# Shaping a minibinder for a peptidase C39 domain-containing protein

The target is a peptidase C39 domain-containing protein.

Target sequence: MNIPYYKQETSYTCGAACMRMFLESVGIKKSERQIEKLLGTNKVRGTWHRDFSRLAERYKLNHVTKRNSSIEMMKYYHKKGYTLIVSYFNKKENDGHYAILRKIDKEYIYFYDPLSGPDHKYKLTTFKNIWYSDPKGDNEKRWFFAVMDSNGK

Starting binder sequence: SARRRDLKAQIAELKGDIAQFKGIKQYAKENDGDDEDLNEIYENAKEALIELRANLKELEDELAAV

The predicted pose of the binder on its target:
């Protein structure tokens, strides 16, 4: 899948940057600021998990949200053509973070990461220990949002 | 309690995911022949079920402790 890469413009807009990358991949061009407003992104909390679903519903996009999930479920939805926005805890920033799944191999998971670059990776063993949302916010474990164009992209 | 209700909802959702992968596994098994894509789908579904069942156990233990 060819995702146009965008770095987040502020410390709290990783979710908006992820949605921007997806929307442009399906032909919808909007600025990060426009997407912040559509998502209701908060300067303190960032983007709430539920607001991805609300935006997808407004655009009539095929989407599913998973929690308590697994690496193999991510592979399953990714192979079906979904773009996955994954929530995990960034220990360097001590904050929740969003990134788009790029690929998974036997040792690593790779992201289009709006903070760290278009090919940022973690060892799978490391990622499994940080795969949770901010406990002071959404407080979900092993969460992702899968989205695609209603016409299969 | 609100926490107990939320855990029960999470358990129900996860059981649905387990049922989904049971169906994927069964379909791949029943249609397996010379199709190597279906063999891979079968093995990946087996691995997914291992992961999801472990996650279910975690939630069930958490519910019992609430």
């Amino acid at each position: 899948m060819n995702i146009p890469y965008y770095k987040q413009e502020t410390s709290y807009t990783c979710g908006a940057a992820c949605m921007r990358m997806f929307l442009e991949s399906v032909g919808i061009k909007k600025s990060e600021r426009q997407i912040e407003k559509l998502l209701g992104t908060n300067k303190v909390r960032g983007t709430w998990h539920r607001d991805f679903s609300r935006l997808a519903e407004r655009y009539k996009l095929n989407h599913v949200t998973k929690r308590n999930s697994s690496i193999e479920m991510m592979k399953y939805y990714h192979k079906k053509g979904y773009t996955l926005i994954v929530s995990y805890f960034n220990k360097k920033e001590n904050d929740g973070h969003y990134a788009i799944l790029r690929k998974i191999d036997k040792e690593y998971i790779y992201f289009y990461d709006p903070l760290s670059g278009p090919d940022h990776k973690y060892k799978l063993t490391t990622f499994k220990n940080i795969w949770y949302s901010d406990p002071k916010g959404d407080n979900e474990k092993r969460w992702f949002f899968a989205v695609m164009d209603s016409n299969g992209k | 309690s609100a926490r107990r209700r939320d855990l029960k909802a999470q358990i129900a959702e996860l059981k649905g995911d387990i049922a989904q992968f049971k169906g994927i596994k069964q379909y791949a098994k029943e249609n397996d022949g010379d199709d190597e894509d279906l063999n891979e789908i079968y093995e990946n579904a087996k691995e997914a079920l291992i992961e999801l069942r472990a996650n279910l156990k975690e939630l069930e233990d958490e519910l019992a402790a609430v």

All structures and binding outcomes here are computed predictions, and none comes from an experiment.

## The polar contacts of both helices

What does the binder mutation D6Q do to target engagement?

Prediction: Probably much weaker engagement.

Asp6, on the binder's first helix, forms a salt bridge with target Arg67. Glutamine is uncharged, and the mutant has no reliable bound pose. Losing the charge pair is the likely cause.

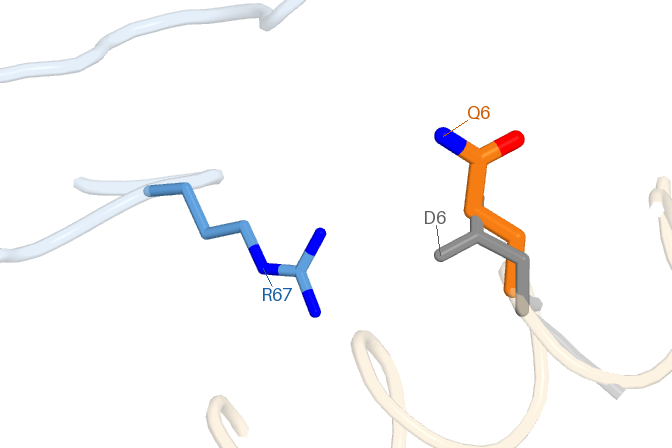
D6Q laid onto the earlier pose near target Arg67, with the old side chain gray, the new one orange and the target blue. In every panel, a dashed line is a polar contact in that particular model; the description keeps to bonds found in a majority of the models.

Is binding diminished in the E51D mutant?

Prediction: Yes, greatly diminished.

Glu51, on the binder's second helix, hydrogen-bonds to target Ser70 and the backbone of target Glu72. With aspartate, the binder cannot be placed with confidence. The shorter acid may miss those bonds while still holding negative charge near Glu72.

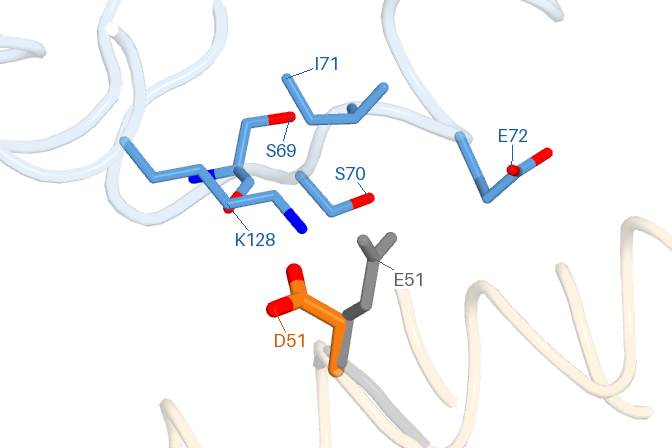
E51D laid onto the earlier pose beside target Ser70 and Glu72.

May I ask whether F21L+N55D is bad news for binding?

Prediction: Yes, very bad news.

Binder Phe21 rests against target Met73 and Tyr76. Binder Asn55 hydrogen-bonds to the target backbone at Asn68 and Ser69 and touches target Arg142. The mutant gives up both an aromatic ring and a hydrogen-bond donor, and without a dependable pose we cannot divide the blame.

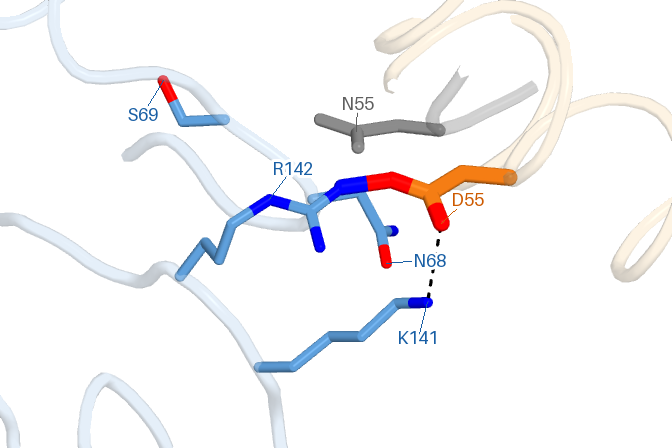
N55D among target Asn68, Ser69, Lys141 and Arg142.

What consequence do you expect from N55H alone?

Prediction: Probably far weaker engagement.

Histidine can donate a hydrogen bond, but its ring may fit the target loop less well than asparagine's compact amide. No convincing complex emerges to check that idea against.

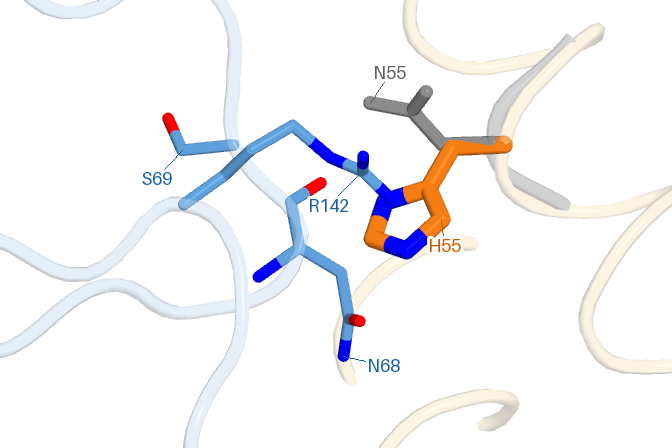
N55H laid onto the earlier pose near target Asn68, Ser69 and Arg142.

Does D17L diminish binding?

Prediction: Yes, severely.

Binder Asp17 makes a salt bridge with target Lys66 and also touches target Met73. Leucine might suit the methionine, but it offers the lysine no countercharge, which may be why the mutant finds no settled pose.

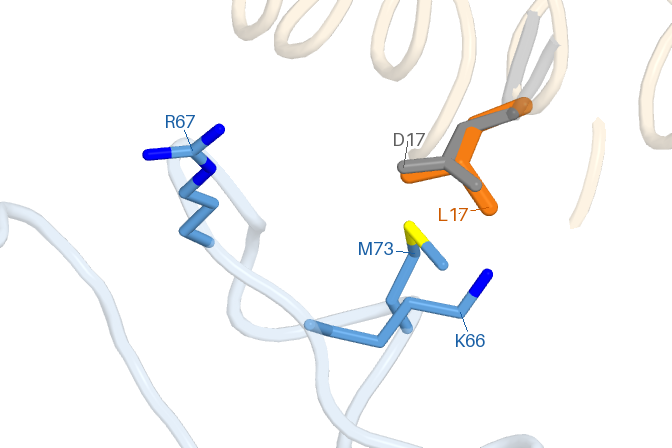
D17L laid onto the earlier pose near target Lys66, Arg67 and Met73.

Would you call N55L bad news for binding?

Prediction: Yes, very bad news.

Leucine is close to asparagine in size, but its side chain cannot hydrogen-bond to the target backbone at Asn68 and Ser69. The pose is again uncertain, suggesting that filling the space is not enough.

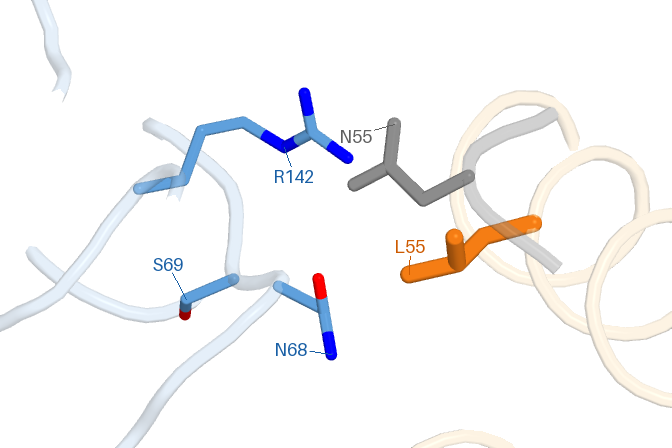
N55L beside target Asn68, Ser69 and Arg142.

## Around target Glu72 and the preceding loop

How does E47K affect engagement?

Prediction: Probably much stronger engagement.

Binder Glu47 lies against target Glu72, acid beside acid. Lysine keeps the contact and reverses the charge, plausibly relieving repulsion, although no salt bridge appears. Binder Leu14 and Ala48 ease away from target Asn68 and Glu72, respectively. This mutant replaces the start as the best design so far, and E47K is carried forward.

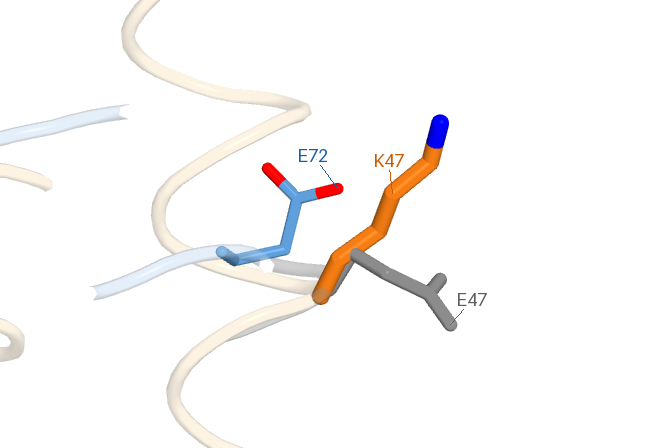
E47K beside target Glu72.

Is binding diminished when A48R is added?

Prediction: Yes, sharply.

Binder Ala48 now only grazes target Glu72. Another positive charge might seem welcome, yet the mutant has no trustworthy pose. Perhaps a long, charged side chain cannot be accommodated this close to the target helix.

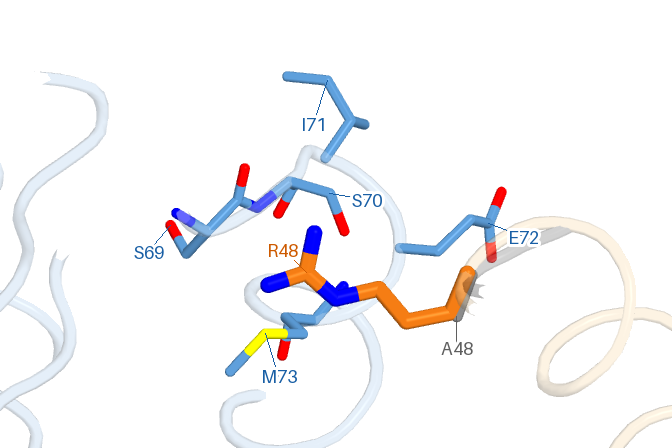
A48R laid onto the earlier pose near target Ser70, Glu72 and Met73.

Is L52I+N55H bad news for the binder?

Prediction: Yes, expected binding is far worse.

Binder Leu52 touches target Ser69 and Met73, whereas isoleucine reaches only Met73. Binder His55 keeps the backbone hydrogen bonds, touches target Ser70 and adds a hydrogen bond to target Arg142. Elsewhere, binder Leu14 regains target Asn68, while binder Glu58 loses a salt bridge to target Lys141. These mixed changes do not clearly explain the drop, though N55H also fares poorly alone.

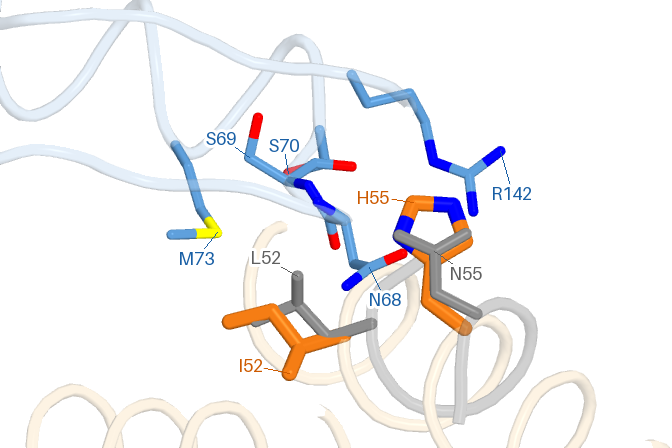
L52I+N55H among target Asn68, Ser69, Ser70, Met73 and Arg142.

## The binder's loop and the surface around target Met73

What follows for engagement from D32G?

Prediction: Probably weaker engagement.

Position 32 lies in the loop between the binder's helices, where neither residue holds a lasting contact with the target. Glycine may loosen the loop, but the contacts offer no explanation.

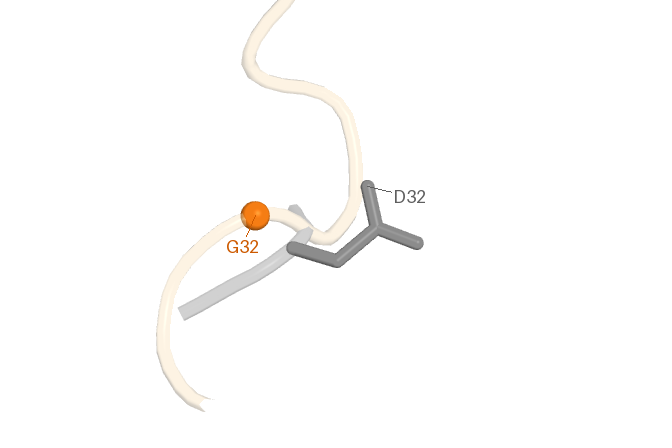
D32G, with no target residue close enough to draw.

Does the D17W mutant lose binding?

Prediction: Yes, a great deal.

Tryptophan lies against target Lys66, Arg67 and Met73 but gives up aspartate's salt bridge to Lys66. Together with D17L, this suggests that hydrophobic contact cannot replace the charge here.

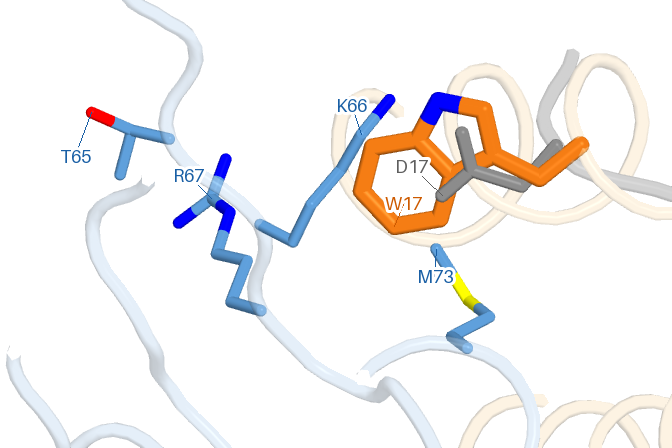
D17W among target Thr65, Lys66, Arg67 and Met73.

May I ask whether A48I is bad news?

Prediction: Neither good nor bad, with binding about the same.

Where alanine scarcely reaches the target, isoleucine meets its Glu72, Met73 and Tyr76. However, binder Glu51 now sits close to the like-charged Glu72, which may cancel the benefit. Position 48 evidently tolerates some bulk, but alanine stays.

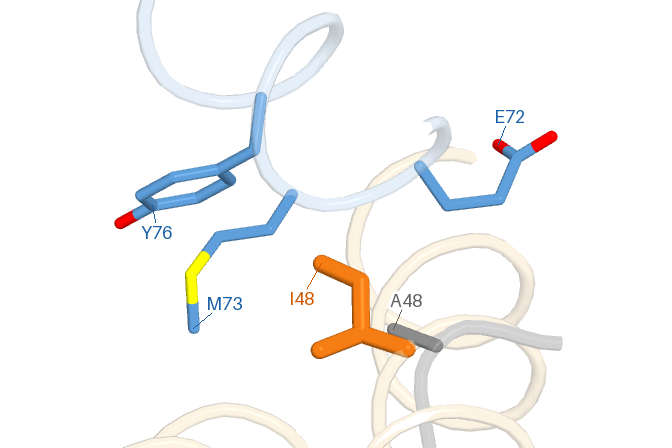
A48I beside target Glu72, Met73 and Tyr76.

What would you predict for L14K+F21S?

Prediction: Probably far weaker engagement.

Binder Leu14 only brushes target Asn68, while binder Phe21 covers target Met73 and Tyr76. Small, polar serine is a poor substitute for that ring, but the mutant yields no reliable complex, and the lysine may share the blame.

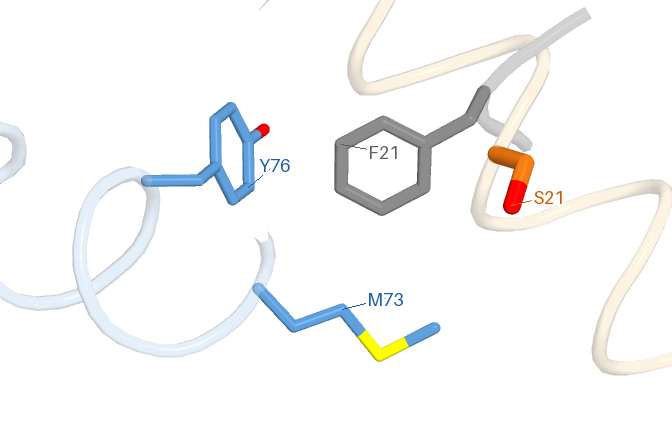
F21S near target Met73 and Tyr76.

## Along the target helix from Glu72 to Lys79

Is binding diminished by E51N?

Prediction: No, it is enhanced.

Asparagine gives up glutamate's contacts with target Ser70 and makes a hydrogen bond to target Glu72. Binder Asn44 and Ala48 also settle against Glu72, with Asn44 bonding to its backbone. Since the similarly sized aspartate fares badly in the starting design, removing negative charge is a likelier explanation than shortening the side chain. E51N joins E47K in the best design so far.

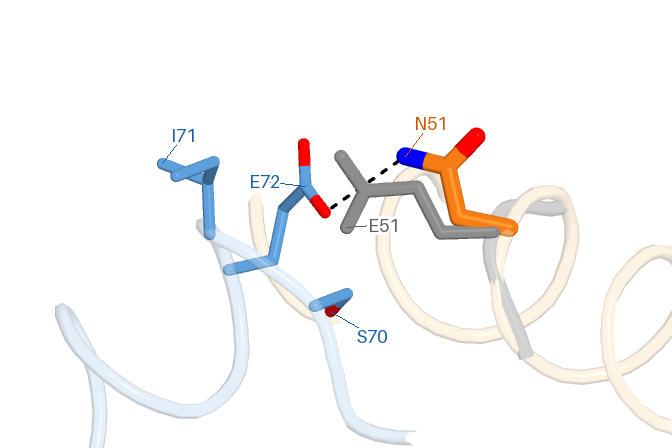
E51N beside target Ser70, Ile71 and Glu72.

Should we take F21I+E40M as bad news?

Prediction: Yes, very bad news for binding.

Binder Ile21 keeps target Met73 but loses the phenylalanine's contact with target Tyr76. Binder Met40 hardly reaches target Lys79, with which glutamate forms a salt bridge. Binder Asp17 also leaves Met73, and binder Gln20 loses a hydrogen bond to target Tyr77. Either mutation, or both, could be responsible.

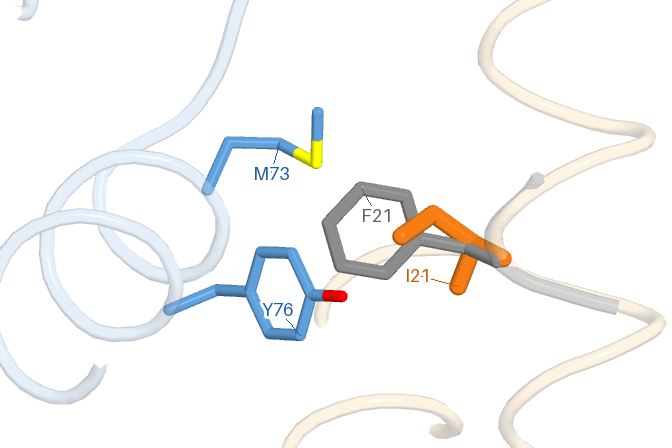
F21I near target Met73 and Tyr76.

What does D32G+N44I do to engagement?

Prediction: Probably stronger engagement.

Binder Ile44 trades asparagine's hydrogen bond to the target backbone for packing against target Glu72 and Tyr76, whose ring suits a hydrophobic neighbour. Binder Asp37 and Glu40 draw against target Lys79, while binder Ala48 slips off Glu72. Binder Gly32 still has no steady target contact. Because D32G alone is unfavourable in an earlier background, N44I probably supplies the gain, though it is never tried alone. Both mutations are kept.

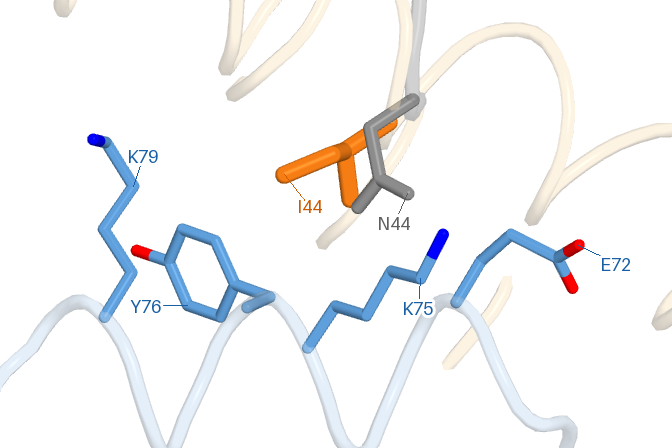
N44I among target Glu72, Lys75, Tyr76 and Lys79.

## The whole interface

The best design overall is D32G+N44I+E47K+E51N, with a confidently modelled interface and far better predicted binding than the start.

Its sequence: SARRRDLKAQIAELKGDIAQFKGIKQYAKENGGDDEDLNEIYEIAKKALINLRANLKELEDELAAV

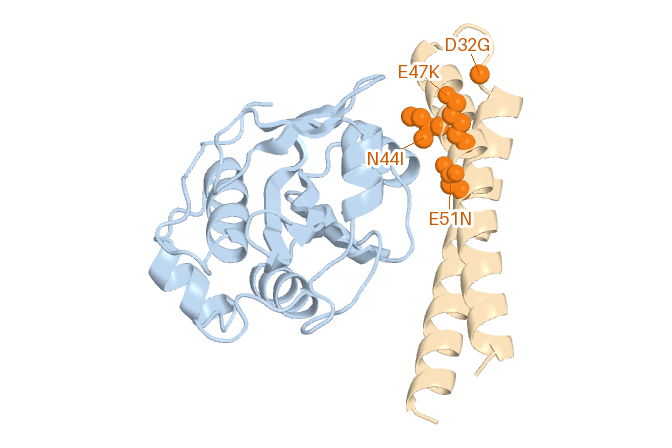
The final complex, with the target pale blue, the binder pale orange and the side chains that differ from the start as orange spheres.

So what does this target want from a binder? The predictions favour acids facing its basic residues: binder Asp6 and Glu13 at target Arg67, Asp17 at Lys66, Asp37 and Glu40 at Lys79, and Glu58 at Lys141 and Arg142. Around target Glu72 they favour removing acids, with lysine at binder position 47 and a neutral amide at 51.

They also favour hydrophobic cover for target Met73 and Tyr76, supplied by the binder's aromatic Phe21 and aliphatic Ile24, Ile44 and Leu52. Against the target backbone at Asn68 and Ser69, they prefer asparagine at binder position 55, since every mutant replacing it fares far worse.

The changes to avoid in the binder, on these predictions, are losing the acid at 6 or 17, placing aspartate at 51 and putting arginine at 48. Giving up the ring at 21 also looks risky, though that is seen only alongside other mutations.